Researcher: The target is a tetratricopeptide repeat protein from Flavobacteriaceae.

Target sequence: MENLSLYENLFIKADGLIGEGKVSEAKELLEEILEQCPDFGKAHNHLGWIHYNKLSNHEKAIYHYKLAIKFDPNYPATYLNYAYLLVDLNRFKEAKEHIDFTFKTLENIDYCNFYSELGRIYELESDYVVAYTYYQKASKLAFNPQFIENMKINTQRLSNKMSIFDKIKIKFKKKI

Starting binder sequence: MKKKTAVELRREAKKAEDRFADNVKAAYAGGKSNEERRRMLTEAEKQLNAELRPIRKALRAKL

Modeller: All the structures and binding effects discussed here are computed, not measured.

Researcher: What happens with E17H in the binder's first helix and R56K in its second?

Modeller: Predicted affinity is lower. His17 rests against the target's Phe143, which Glu17 only grazed. Lys56 also reaches Phe143 and keeps arginine's salt bridge to the target's Asp110 and hydrogen bonds to the backbone of Asn108 and Ile109. However, it loses a further hydrogen bond to Asn108, as does the binder's Arg53. Lysine's single amino group may be unable to sustain the whole network, though His17 could share the blame.

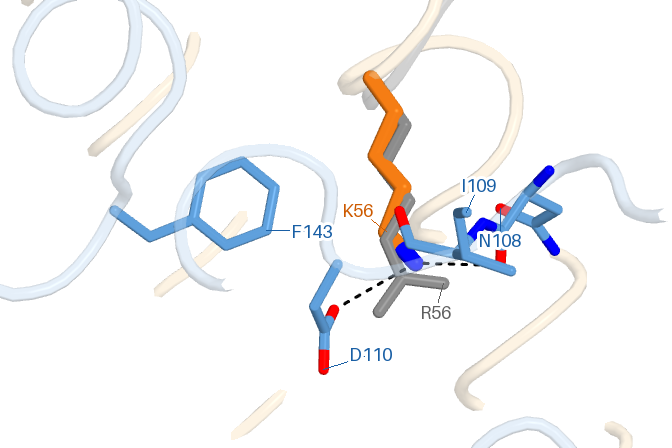
R56K beside the target's Asn108, Ile109, Asp110 and Phe143, with the old side chain gray, the new one orange and target residues blue. In every panel, a dashed line is a polar contact in that particular model; the discussion ignores those that don't recur across predictions.

Researcher: And E35N, in the second helix?

Modeller: The modelled interaction gets stronger. Glu35 only brushed the target's Ser5 and Asn9, whereas Asn35 hydrogen-bonds to Asn9, and the binder's Arg38 now does too. A short, neutral amide can both donate and accept hydrogen bonds, which probably suits this partner. This becomes the best design so far.

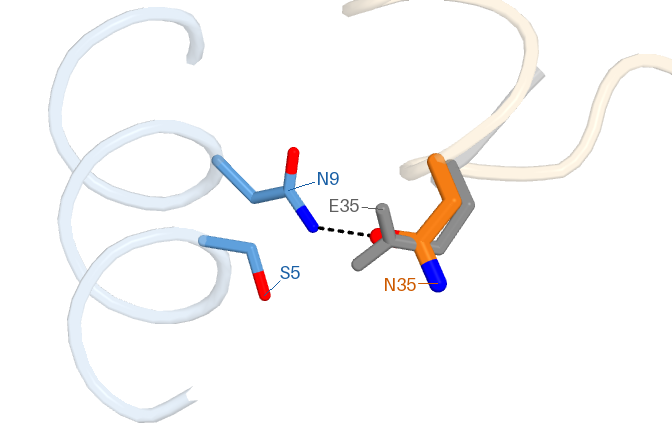
E35N with the target's Ser5 and Asn9.

Researcher: What about adding L52R and R60M, farther along that helix?

Modeller: Together they are expected to enhance affinity, and both are carried forward with Asn35. Arg52 lies against the target's Phe143 as leucine did, and the binder's Arg56 now touches that ring too. Met60 gives up arginine's hydrogen bond to the target's Tyr111 but still packs against Tyr111 and Leu141. An uncharged chain plausibly suits that hydrophobic patch, although neither mutation can be credited separately.

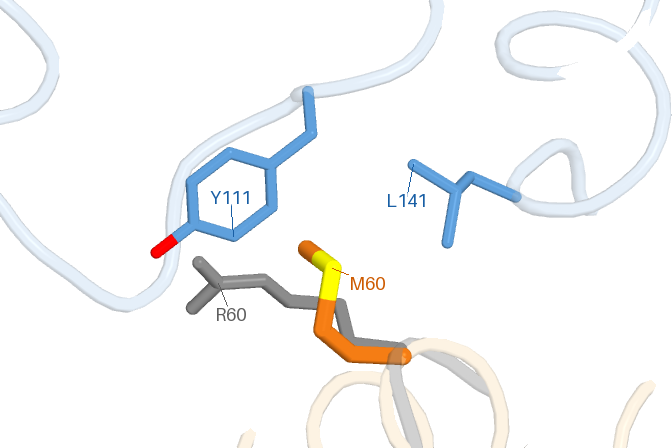
R60M with the target's Tyr111 and Leu141.

Researcher: How does A13E, in the first helix, compare with that design?

Modeller: Predicted affinity is far lower, and no reliable bound arrangement emerges. Ala13 sits against the target's Phe143. Glutamate likely puts too much bulk, and a charge, where a methyl group fits.

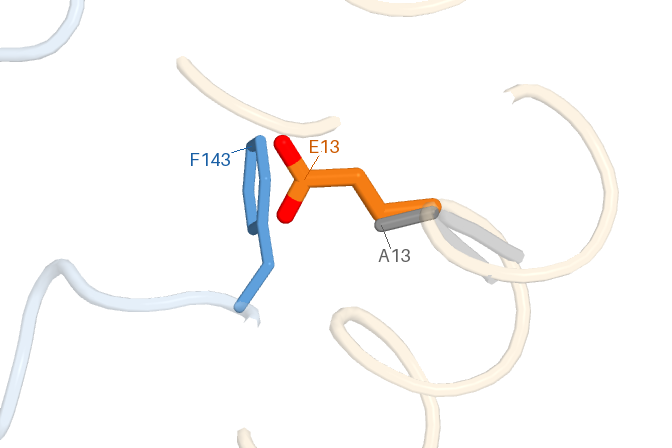
A13E overlaid on the earlier design's pose, with the target's Phe143.

Researcher: Suppose we pair E17V with L59W, near the end of the second helix?

Modeller: The modelled interaction gets much weaker, and the binder's placement becomes uncertain. Glu17 had little contact to lose, but Leu59 nestles against the target's Leu141 and Phe143. Tryptophan may be too large there, though valine's poor helix-forming tendency could also matter.

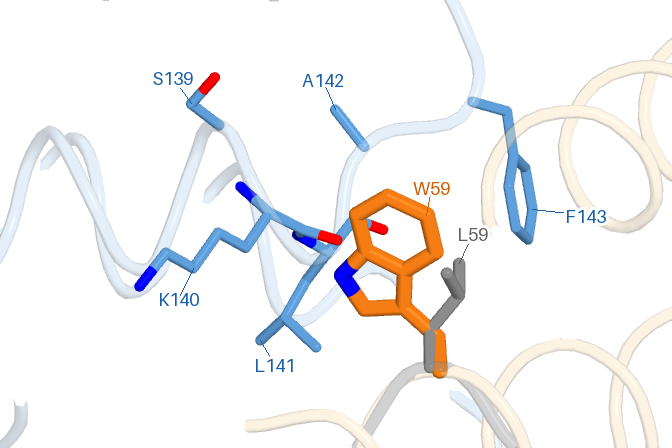
L59W overlaid on the earlier design's pose, with the target's Ser139 through Phe143.

Researcher: What does L63I do at the binder's tail?

Modeller: Predicted affinity is essentially unchanged. Isoleucine keeps leucine's contacts with the target's Lys140 and Leu141 and adds Lys137. Either branched hydrophobic side chain seems adequate, and Leu63 stays.

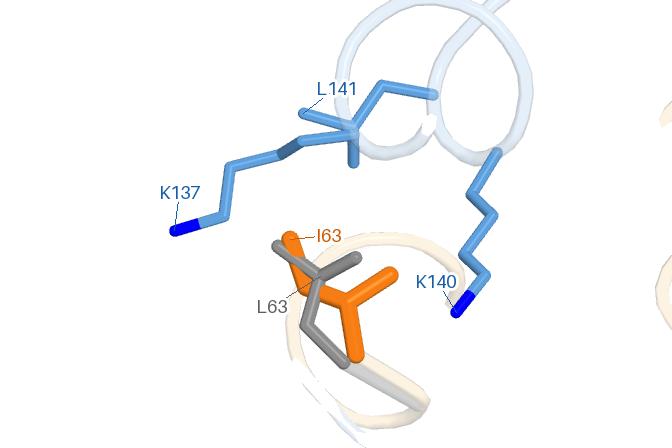
L63I with the target's Lys137, Lys140 and Leu141.

Researcher: How about R53F and R56Y, a helical turn apart?

Modeller: That variant is expected to reduce affinity sharply, and the model cannot place it with confidence. The binder's Arg53 and Arg56 form salt bridges with the target's Glu107 and Asp110, respectively, and both hydrogen-bond with Asn108. Aromatic rings offer no positive charge, so they probably cannot hold this acidic loop.

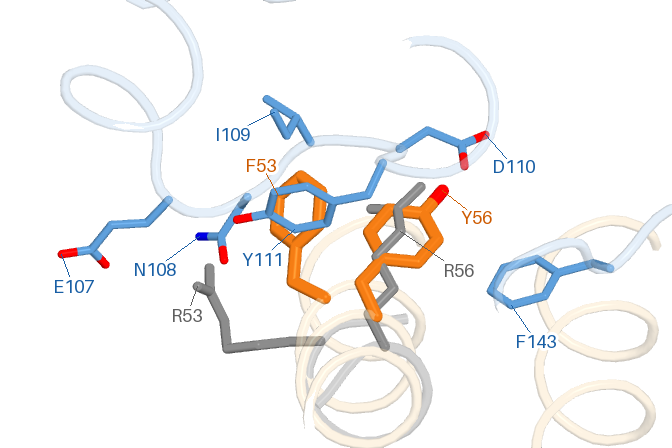
R53F and R56Y with the target's Glu107 through Tyr111 and Phe143.

Researcher: And R53N by itself?

Modeller: The modelled interaction is far weaker. Asn53 still touches the target's Asn108 but loses the backbone hydrogen bond to it and the salt bridge to Glu107. The binder's Asn49 and Arg56 also lose hydrogen bonds to Asn108. New contacts from the binder's Tyr28 to the target's Ile12 and Gly16 do not compensate. Arginine's reach and charge appear to support the surrounding network.

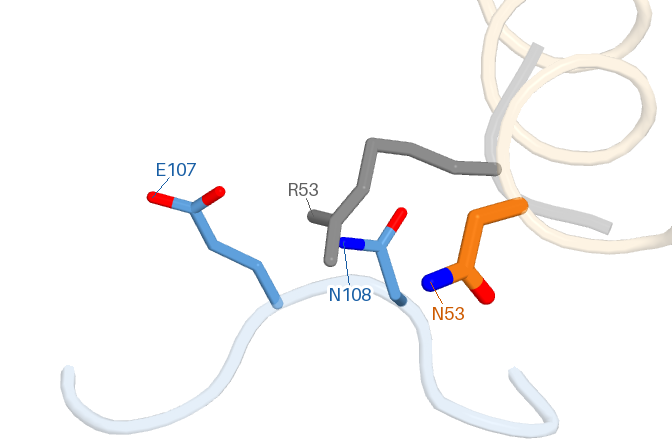
R53N with the target's Glu107 and Asn108.

Researcher: What if N35E restores the original glutamate, along with L63E?

Modeller: Predicted affinity drops steeply. Glu35 loses the hydrogen bond to the target's Asn9 and merely skims Ser5. Glu63 trades leucine's packing on Lys140 and Leu141 for a salt bridge with Lys137. The reversal presumably undoes the earlier gain, and an exposed salt bridge may be a poor substitute for hydrophobic contact.

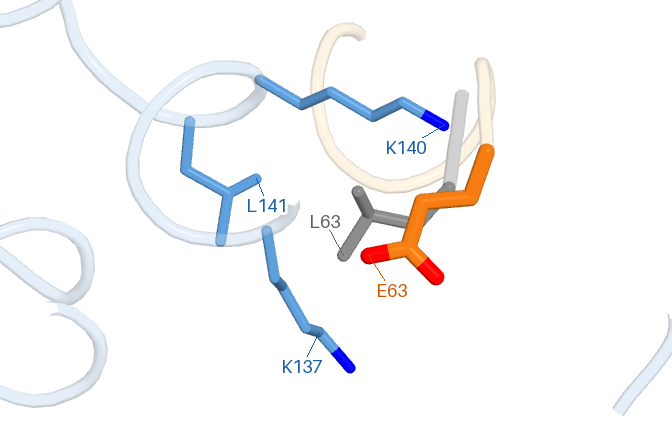
L63E with the target's Lys137, Lys140 and Leu141.

Researcher: What comes of Y28R in the first helix with R52F in the second?

Modeller: The modelled interaction stays about the same, so neither is kept. Tyr28 scarcely reaches the target's Ile12, and Arg28 is just as marginal against Ile12 and Asp15. Phe52 contacts Phe143, as arginine and leucine did. Unless the two effects cancel, position 52 seems to need packing surface more than charge.

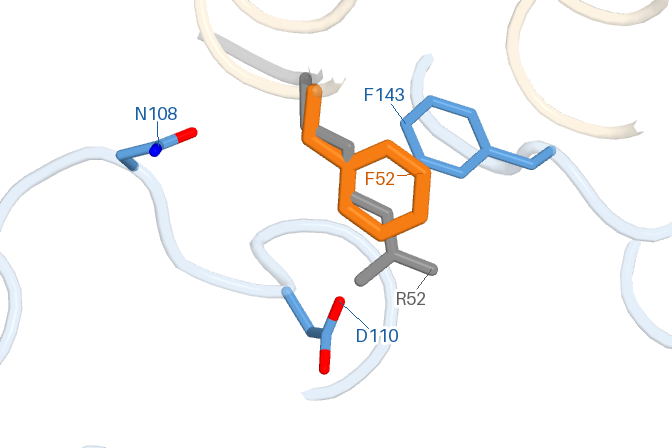
R52F with the target's Asn108, Asp110 and Phe143.

Researcher: How does the binder fare with E17M and R56A?

Modeller: Predicted affinity is much lower, with no dependable docking. Alanine cannot supply Arg56's salt bridge to the target's Asp110 or reach across Asn108, Ile109 and Phe143. That seems a likelier cause than replacing the peripheral Glu17, but the variant does not separate them.

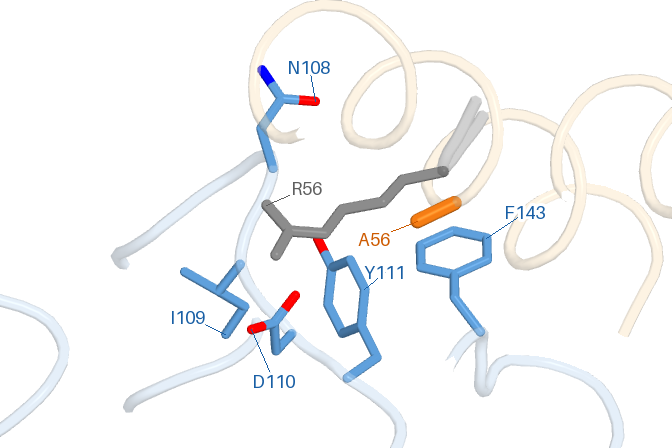
R56A with the target's Asn108 through Tyr111 and Phe143.

Researcher: What about R10E, early in the first helix?

Modeller: It is expected to reduce affinity greatly, and no convincing complex forms in the model. The binder's Arg10 hydrogen-bonds to the backbone of the target's Ser139, Lys140 and Ala142 and leans on Ile148. Backbone carbonyl oxygens need hydrogen-bond donors, so a negatively charged acceptor is probably a mismatch.

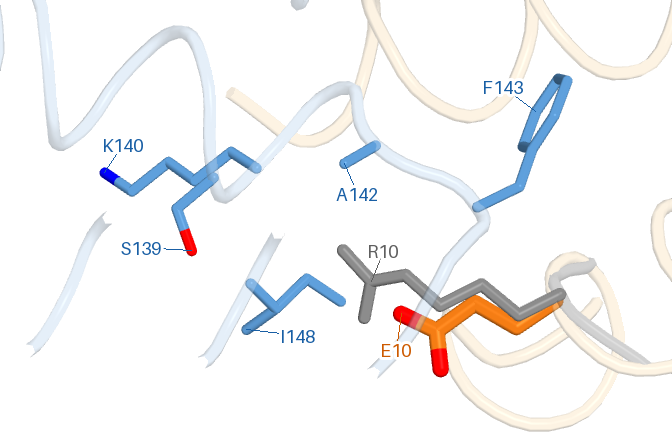
R10E overlaid on the earlier design's pose, with the target's Ser139, Lys140, Ala142, Phe143 and Ile148.

Researcher: And R10Y at the same position?

Modeller: Again the modelled interaction gets much weaker, leaving the binder without a settled position. Tyrosine offers bulk and a hydroxyl, but that likely cannot replace a guanidinium group donating to several target backbone oxygens at once.

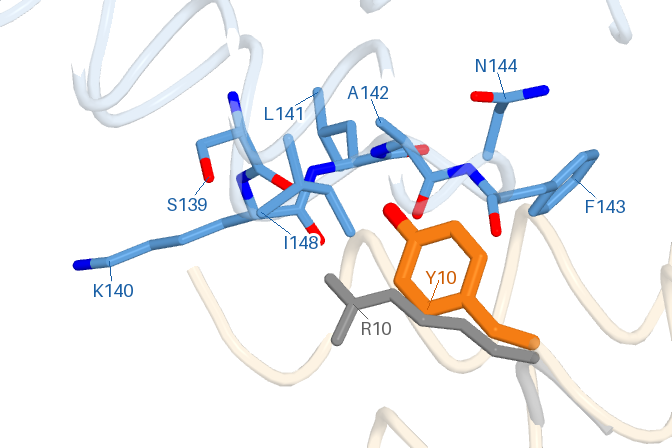
R10Y overlaid on the earlier design's pose, with the target's Ser139 through Asn144 and Ile148.

Researcher: What do L41F and M60L do in the second helix?

Modeller: They lower predicted affinity. Leu41 packed against the target's Ile12, but Phe41 finds no lasting contact, and the binder's Asn34 slips off Asn9. Leu60 meets Tyr111 and Leu141 just as methionine did. The lost contacts point toward the rigid ring at 41 fitting poorly, though that is not isolated.

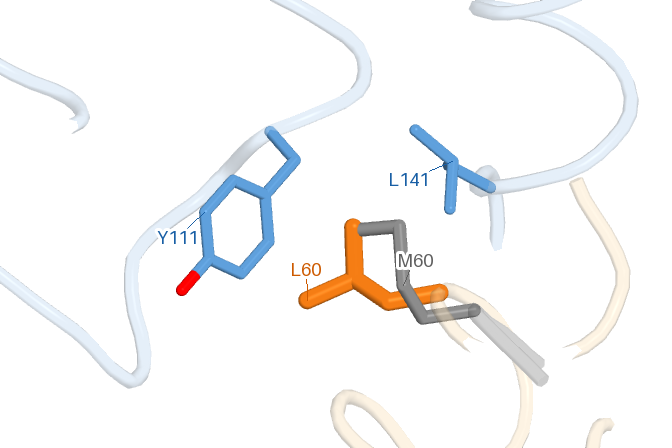
M60L with the target's Tyr111 and Leu141.

Researcher: And N34T with I55M, in the same helix?

Modeller: The modelled interaction weakens. Thr34 hardly reaches the target's Asn9, which Asn34 rested against. Met55 retains isoleucine's contact with Phe143, but the binder's Arg52 loses its own. Either mutation could be loosening the fit.

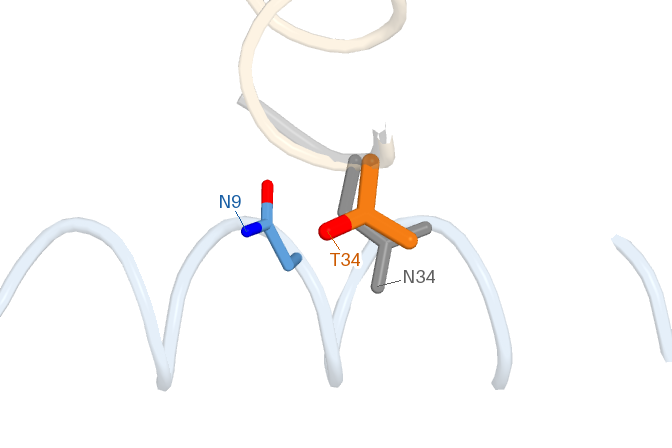
N34T with the target's Asn9.

Researcher: What happens when E17Y is combined with L63Q?

Modeller: Predicted affinity falls a long way, and the model gives no trustworthy binding geometry. Tyrosine might crowd the target's Phe143, which Glu17 only brushed, while glutamine puts a polar group where leucine covered Lys140 and Leu141. The contacts cannot tell us which matters more.

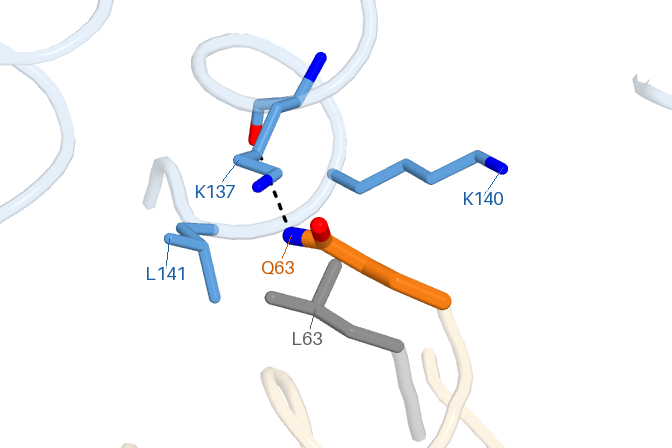
L63Q with the target's Lys137, Lys140 and Leu141.

Researcher: How about I55Q alone?

Modeller: That mutation is expected to reduce affinity substantially. Gln55 still touches the target's Phe143, yet the binder's Arg52 loses that ring, Arg53 loses its backbone hydrogen bond to Asn108, and Met60 leaves Tyr111. Since Arg52 also lost contact in the Met55 variant, isoleucine's compact, branched hydrophobic shape may help seat this stretch of helix.

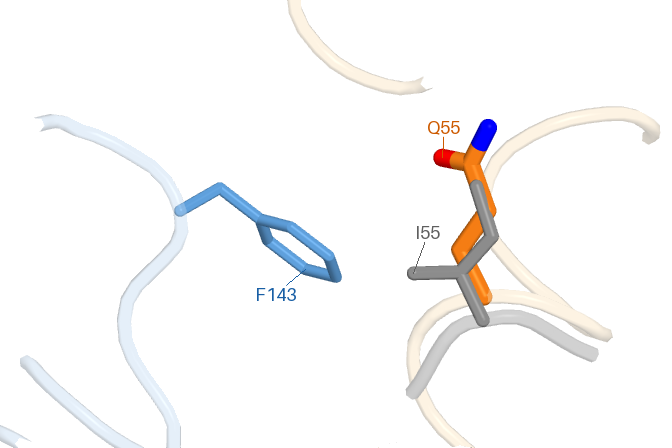
I55Q with the target's Phe143.

Researcher: And R10L together with L63V?

Modeller: The modelled interaction becomes far weaker, with no clear bound pose. Leucine's side chain cannot make Arg10's hydrogen bonds to the target's backbone, and valine has less reach than Leu63 toward Lys140 and Leu141. The other replacements at position 10 suggest that losing arginine could be enough.

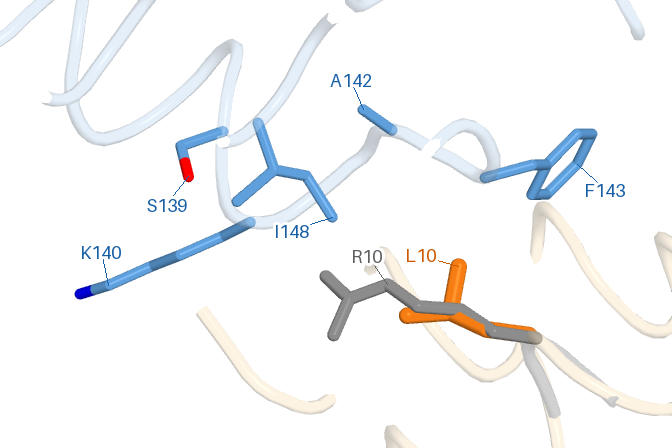
R10L overlaid on the earlier design's pose, with the target's Ser139, Lys140, Ala142, Phe143 and Ile148.

Researcher: Which design comes out best overall?

Modeller: The one carrying E35N, L52R and R60M. Its predicted affinity is far higher than the starting design's, and its interface is modelled with confidence.

Final binder sequence: MKKKTAVELRREAKKAEDRFADNVKAAYAGGKSNNERRRMLTEAEKQLNAERRPIRKALMAKL

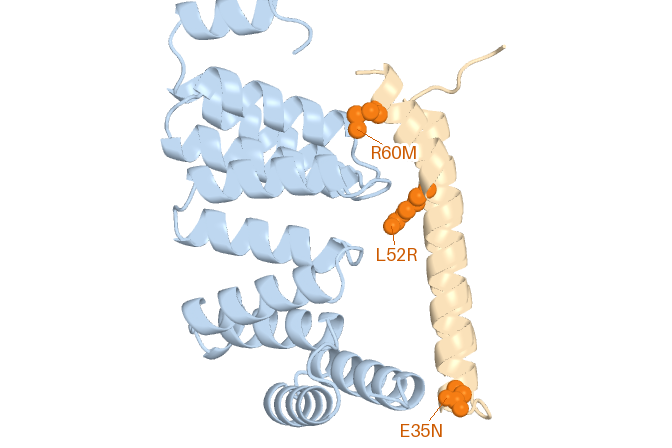
The whole final complex, with the target pale blue, the binder pale orange and side chains that differ from the start as orange spheres.

Researcher: What does this target want from a binder?

Modeller: The predictions favor arginine at binder positions 10, 53 and 56. Arg10 bonds to the target's backbone at Ser139, Lys140 and Ala142, while Arg53 and Arg56 pair with Glu107 and Asp110 and, with the binder's Asn49, hold Asn108. Every variant replacing one of these arginines fares worse, although position 56 never changes alone.

Around the target's Phe143, they favor close-fitting nonpolar side chains: small Ala13, branched Ile55 and Leu59. Position 52 appears more permissive. The binder's Met60 and a leucine or isoleucine at 63 extend the packing over the target's Tyr111, Leu141 and Lys140.

Near the target's N terminus, the predictions favor asparagine over glutamate at binder position 35, bonding to Asn9. It is supported by Asn34 against Asn9, Arg38 pairing with Glu8, and Leu41 against Ile12.

They argue against losing the key arginines, glutamate at 13 and glutamine at 55. Less certainly, because those mutations come in pairs, they also disfavor large rings at 41 or 59 and polar side chains at 63.